Side-chain replacements in a minibinder against [ribosomal protein bS18]-alanine N-acetyltransferase

Our target is [ribosomal protein bS18]-alanine N-acetyltransferase from Gammaproteobacteria.

Here is the target sequence: MSAVLKQPAVSLRPMDPSDLSAIMAIEHRAYDYPWSEGVFLDCLRVGYCCWVCTNGEAIVGYAVMSVGGGEAHLLNICVSPEFRRQGLGRRLLDHMLDLAQQHNSDMALLEVRASNLAAIGLYRSMGFNEVGLRMGYYPAPNGKEDAIILARSLML

And here is the starting minibinder: SEIVDELMRRVRRALRENPELRESIDEAIEVIEKEFDEGDVREAARKLAEIYAGLYDELEEIFREIPEYGEEADLFLRRLLILFRLRQ

This is the structural model for those sequences.
């Protein structure tokens, strides 16, 4: 019943190849430069941490993270635009960081567009700090945009 | 795999420090995709090494040695394909 939104049936589970059509629909709405379905499929094949956030049976978010060598690289994290403002991004990121610790990661790293101030604010609130810059990393309408590299220690 | 993790770190560093190597990424993607269709790791390794011959010695060396890694070779090529498609 929609009147009970304060107790959503939100859960987190591993991504499955059957999720990809729903994921691609969200990816195309969320990004000007979306991943291809093949990239998601390859991430599943190599055993990256690929998870979805569901509300009931509907996929409302997802994340992909590579772990290895004491490092966790958050490659993609997305919440469907219709489900933003409900703390799902933070909840999904918290889950991915817990997974990184379970895989003996000492550090989590990500790249973010320098112009994405909202995402940078969220990451900083979750203990990420700037550790680098990749000049011209992202495509942009007038050429390229820099990426800020953010990192957080997981050793606490 | 610790071997694949280390190889991936070396490739990431090479691309980061030498942005001009990105000009070869589309050709490298095609080589890797053809290997997965035809199952010819040795030919893929040779073609990848040739792409970077004269451009970056460490990548040429890494790619020439791919067939020596057994099942790790396939995992490395799959992770490399992801890296290239993401332009990382």

Nobody has measured binding here, and every structure and outcome we discuss is a computed prediction.

We begin with R79M in the binder's fifth helix, which is predicted to bind far more weakly than the starting design, our first incumbent. The arginine lies against target V46 and Y48 and hydrogen-bonds to target Y48 and S66. With methionine, the binder cannot be placed reliably. Methionine is long and flexible too, so the missing polar tip is the likely trouble.

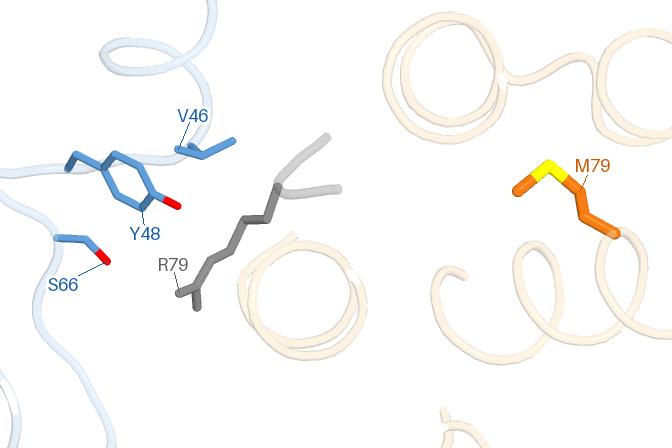
R79M laid onto the earlier pose, with the old side chain gray, the new one orange, and target V46, Y48 and S66 blue. These views use one predicted model apiece and draw its polar contacts as dashes; only those that persist from model to model count as bonds in the text.

The next trial pairs I25M with L86A, and on this prediction they would make binding stronger. Position 25, in the second helix, has no consistent contact either way. In the binder's tail, L86 touches target W35 and V39, while alanine keeps only W35. The salt bridge to target D42 passes from binder R85 to R78, and binder R16 meets target I149. A smaller side chain may let the tail settle differently, but we cannot separate the two replacements. Both enter the incumbent.

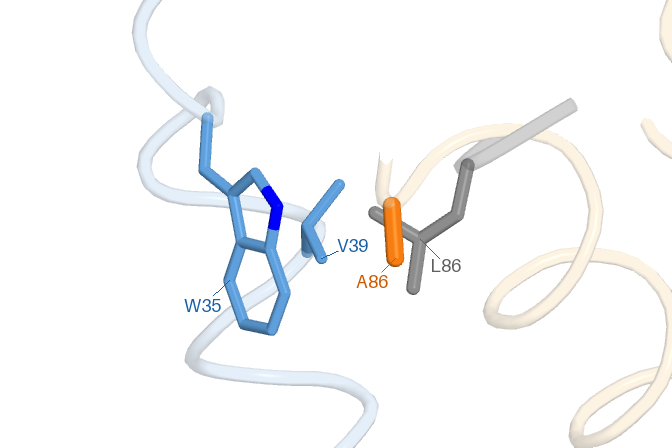
L86A beside target W35 and V39.

Introduced together, L75F and Q88L severely impair predicted binding. Binder L75 rests on target V46. Q88, the last residue, fits against target Y31 and W35 and hydrogen-bonds to target E27, W35 and N76, with a backbone bond to R113. The variant has no dependable pose. Leucine cannot make side-chain hydrogen bonds and phenylalanine may crowd V46, so either could be responsible.

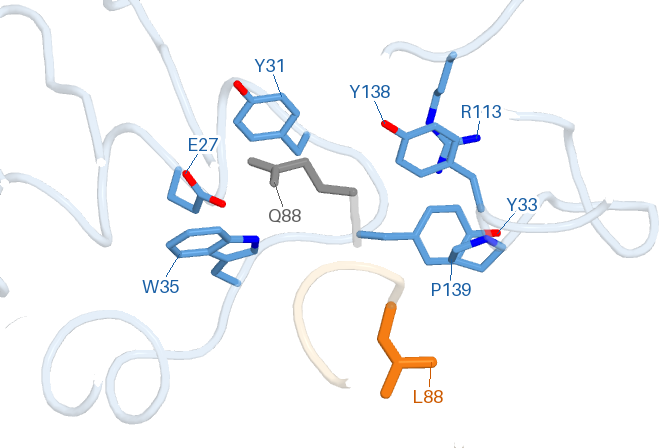
Q88L laid onto the earlier pose, near target E27, Y31, W35 and R113.

Now take R79E with R87G, where modelled binding is impaired. Glutamate keeps the packing on target V46 and Y48 and the hydrogen bond to Y48, but loses the one to S66. Glycine only grazes target Y137, where R87 had packed, and binder Q88 lets go of target Y31 and W35. New contacts from the binder's first helix apparently cannot make up for a looser tail, though either replacement may contribute.

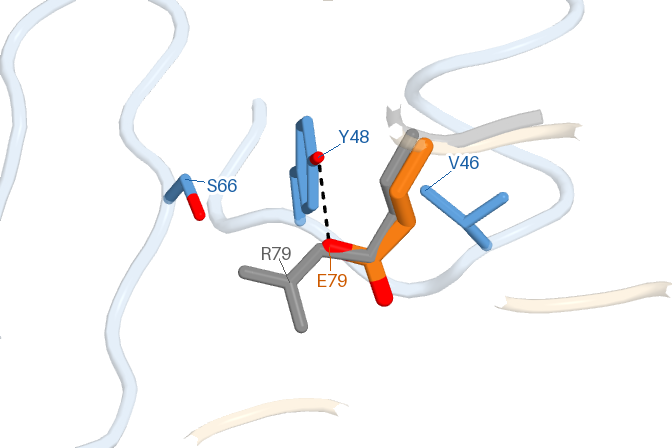
R79E with target V46, Y48 and S66.

With R22D, the computed association seems to improve. This second-helix arginine hydrogen-bonds to the backbone of target G136 and Y137, but it also presses against target K144, another positive charge. Aspartate trades those contacts for a salt bridge to target R134, and binder R87 gains a hydrogen bond to the Y137 backbone. A negative charge plausibly suits this basic patch. R22D joins the incumbent.

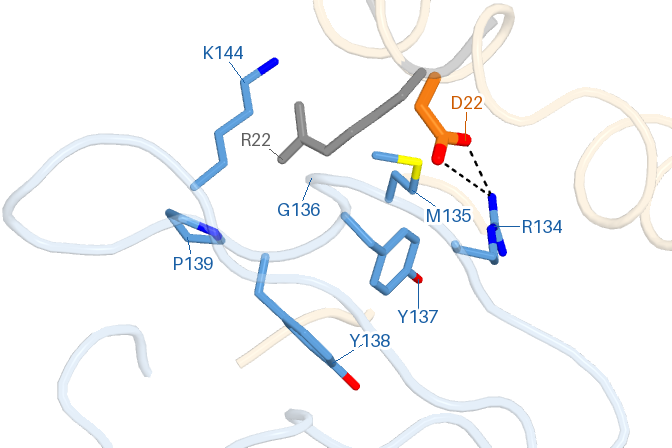
R22D near target R134, G136, Y137 and K144.

Next come R85Y and Q88E, and the predicted grip loosens sharply. In the incumbent, R85 hydrogen-bonds to target S36 and touches V39, while Q88 bonds to target W35 and N76. No trustworthy complex emerges for the variant. Glutamate lacks glutamine's hydrogen-bond donor, and tyrosine brings a rigid ring, but we cannot say which matters.

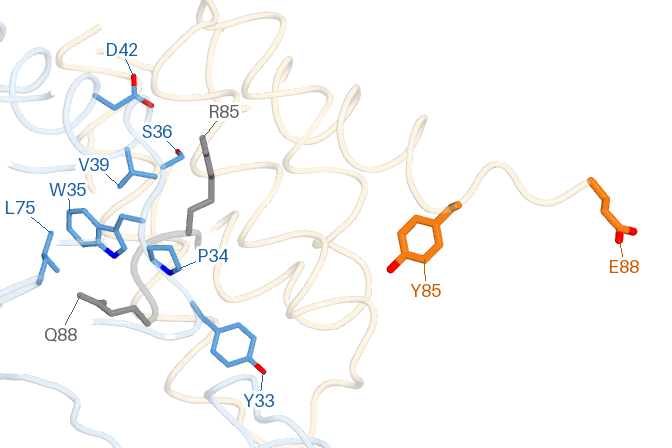
R85Y and Q88E laid onto the earlier pose, near target W35, S36 and V39.

The variant with A86S and R87E is expected to bind far more weakly than the incumbent. A86 sits on target W35, while R87 lies along target Y137 and Y138 and bonds to the Y137 backbone. The variant's placement is too uncertain to read. Perhaps a hydroxyl, a negative charge or both sit poorly among these aromatic rings.

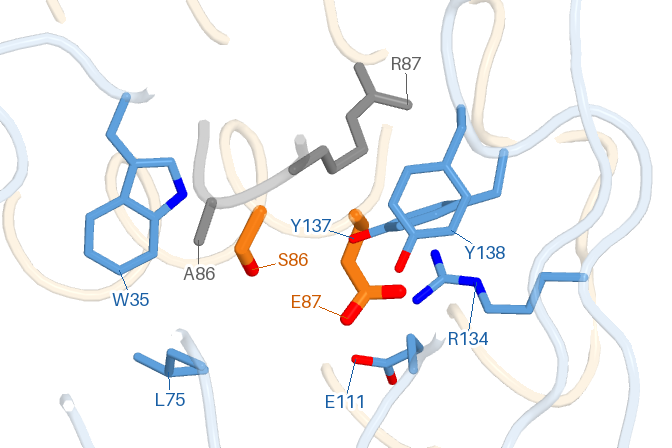
A86S and R87E laid onto the earlier pose, near target W35, Y137 and Y138.

I82Y, on this prediction, would make binding much weaker. The isoleucine, in the fifth helix, nestles among target D42, C43, V46 and Y48. With tyrosine, the binder finds no convincing position. Since this replacement comes alone, we can reasonably infer that the site suits a compact hydrophobic group better than a long ring with a polar tip.

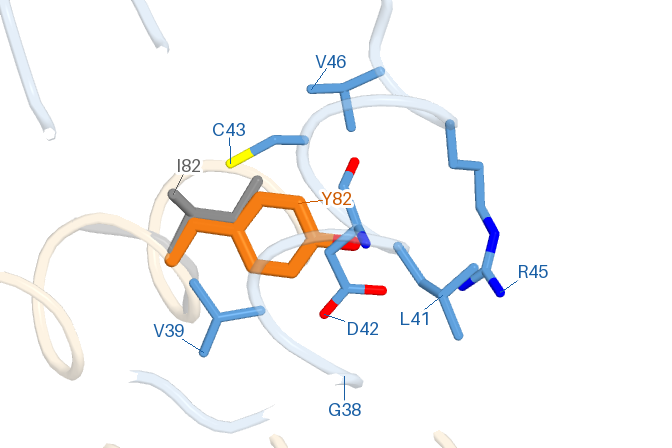
I82Y laid onto the earlier pose, near target D42, C43 and V46.

When R9Y and D22W go in together, they impair modelled binding. At position 9, in the first helix, tyrosine touches target E71 just as arginine does. Tryptophan leans on target R134 and Y137 but forfeits the salt bridge to R134. That suggests bulk is a poor substitute for charge pairing, although R9Y may share the blame.

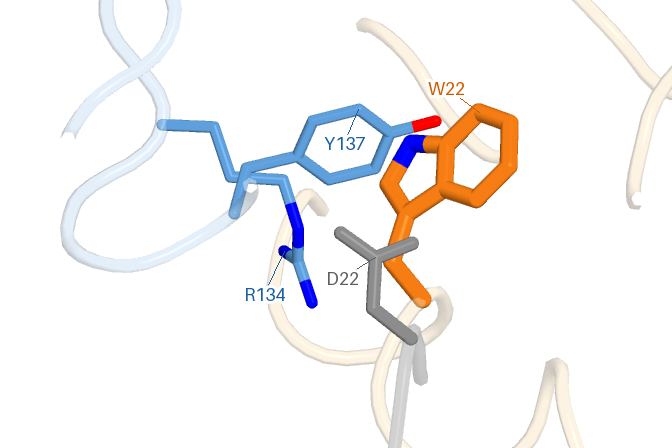
D22W beside target R134 and Y137.

As for L83K, its predicted binding is poorer. This fifth-helix leucine makes no lasting contact with the target. Lysine forms a salt bridge with target E111, but it also approaches the positive target R134, and binder R87 loses its bond to the target Y137 backbone. The new salt bridge seems to cost more than it earns.

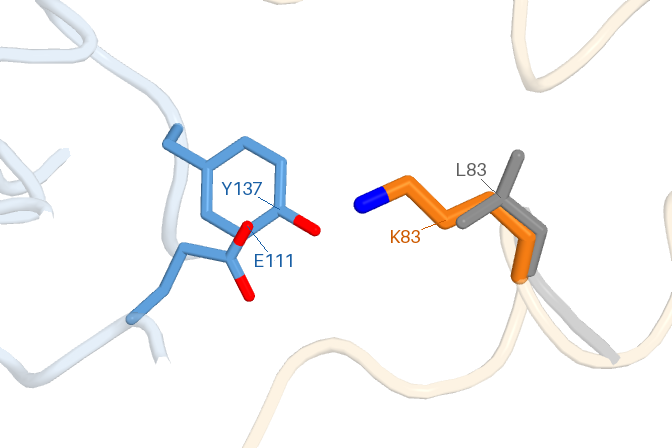
L83K with target E111 and Y137.

With D5H, the modelled association seems to deteriorate badly. The aspartate, in the first helix, sits against target G68, and the histidine variant has no reliable bound arrangement. Touching a glycine means coming close to the backbone, so a ring may be too large, or the lost charge may matter. The contacts don't settle it.

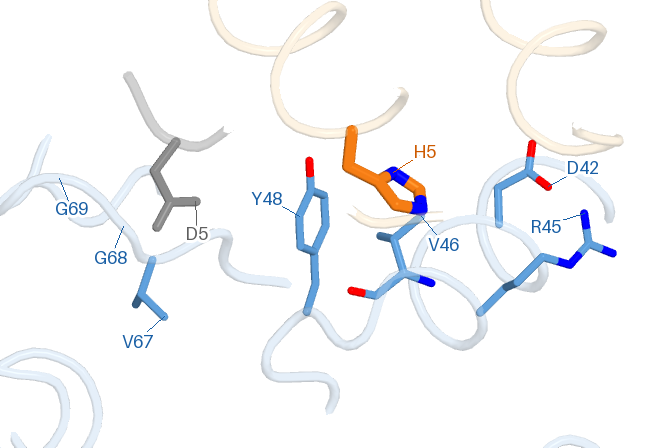
D5H laid onto the earlier pose, near target V67, G68 and G69.

Now consider R16K and R87K, with which the computed grip loosens. R16 touches target I149, whereas K16 has no regular partner. K87 stays on target Y137 and Y138 but drops the backbone hydrogen bond, and binder R12 leaves target H73. Both charges are preserved, so arginine's reach and flat, hydrogen-bonding head probably matter at one or both positions.

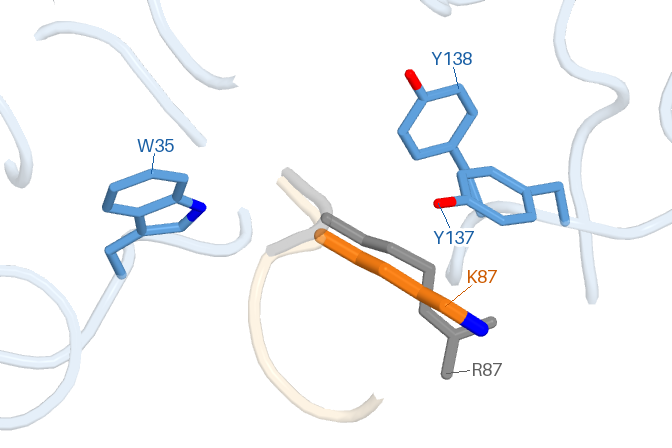
R87K beside target W35, Y137 and Y138.

The R78E variant is expected to show weaker binding than the incumbent. R78, in the fifth helix, packs against target D42, R45 and V46, pairing with D42 despite the like charge of R45. Glutamate pairs with R45 instead and keeps V46, but leaves D42, while binder R79 loses its bond to target S66. Even with gains elsewhere, relieving the repulsion appears not to repay those losses.

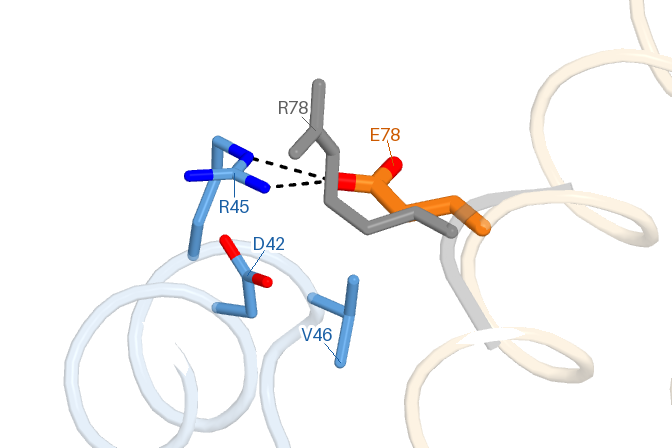
R78E with target D42, R45 and V46.

I29A and R79Q together would, on this prediction, make binding stronger. Glutamine keeps the packing on target V46 and Y48 and the hydrogen bond to Y48, giving up S66. Position 29, in the second helix, has no sustained target contact before or after. Binder D22 and M25 now rest on target Y137 and binder R16 reaches target L109, while binder R85 draws back from target S36 and V39. Alanine may let its helix resettle, but neither replacement is tested alone. Both pass into the incumbent.

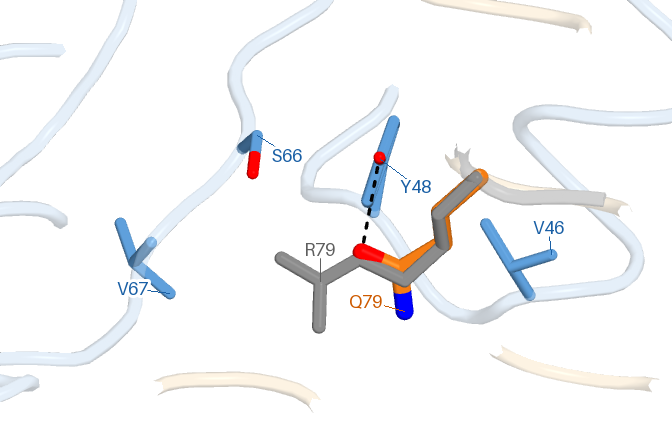
R79Q with target V46, Y48 and S66.

Introducing M25D and Q79Y greatly impairs predicted binding. Aspartate loses methionine's contact with target Y137. Tyrosine still covers target V46 and Y48, but without the hydrogen bond to Y48, and binder R9 and R16 leave target G69 and L109 respectively. This fits the idea that the Y48 bond matters, though putting a charge in place of a hydrophobic contact could hurt as much.

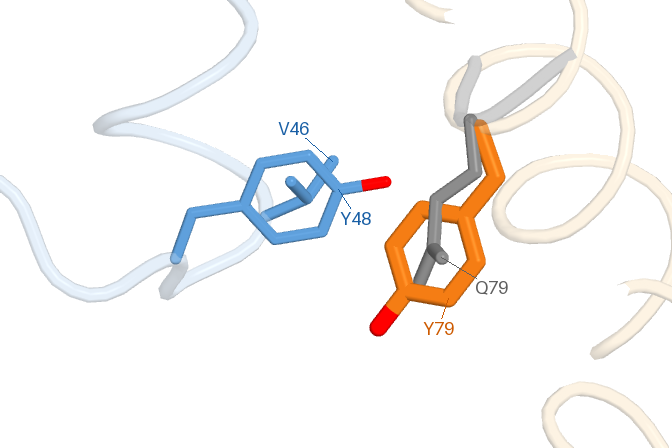
Q79Y beside target V46 and Y48.

With D22I and R85I, modelled binding is impaired. I22 keeps the contact with target Y137 but cannot form the salt bridge to target R134. I85 packs against target V39, which R85 only brushes. Again, added hydrophobic contact seems not to offset the lost charge pair, though the two effects are entangled.

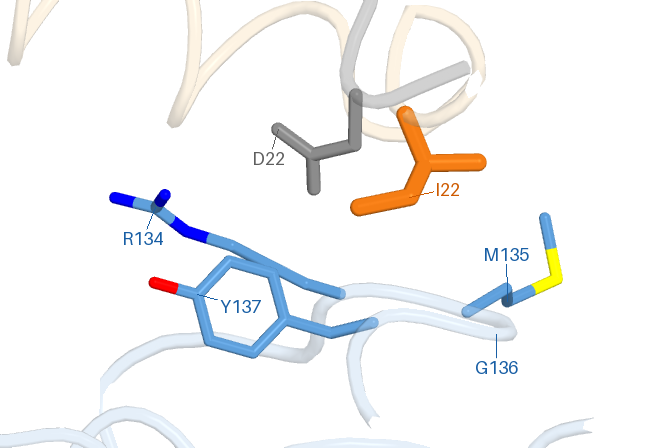
D22I near target R134 and Y137.

With D5A and R16P, the predicted association seems to deteriorate greatly. Alanine loses the contact with target G68, and proline loses those with target L109 and I149. The binder shifts, its R9 and R12 leave target G69 and H73, and its D22 parts from target R134. Proline may distort the first helix, and D5A could add to the damage.

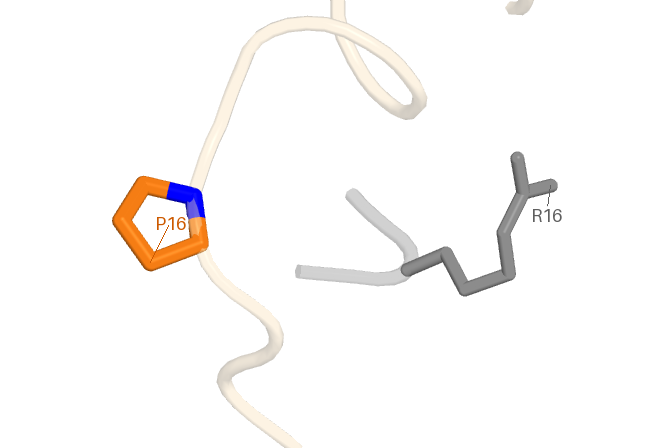
R16P with the old binder laid onto the new pose, and no target residue near enough to draw.

So the best design overall carries R22D, I25M, I29A, R79Q and L86A. It is predicted to bind far better than the start, with a confidently modelled interface.

Here is its sequence: SEIVDELMRRVRRALRENPELDESMDEAAEVIEKEFDEGDVREAARKLAEIYAGLYDELEEIFREIPEYGEEADLFLRQLLILFRARQ

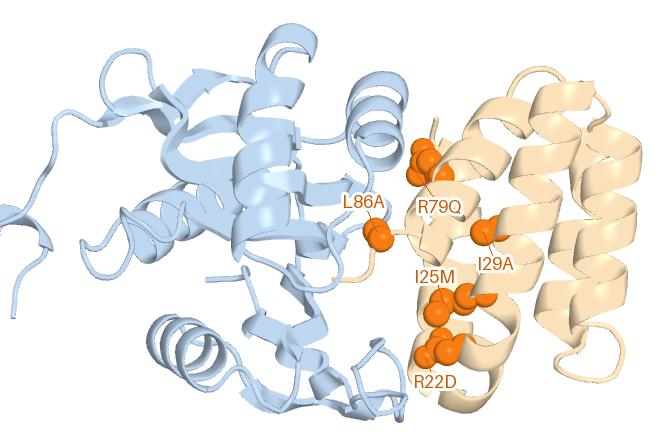
The whole final complex, with the target pale blue, the binder pale orange, and side chains that differ from the start as orange spheres.

What, then, does this target want? In the binder's fifth helix, the predictions favor aliphatic L75 and I82 against target V46, arginine at 78 paired with target D42, and a side chain at 79, such as glutamine, that both packs against target Y48 and hydrogen-bonds to it. In the tail, they favor a small alanine at 86 on target W35, arginine at 87 along target Y137 and Y138, and glutamine at 88 bonding to target W35 and N76.

In the second helix, they favor aspartate at 22 facing target R134, with methionine at 25 on target Y137. In the first, they favor keeping D5 on target G68 and R16 on target L109 and I149.

They disfavor rings at binder positions 5 and 82, methionine at 79, glutamate at 78 and lysine at 83. Less certainly, because those replacements come in pairs, they argue against proline in the first helix, hydrophobic side chains at 22, and giving up R87 or Q88.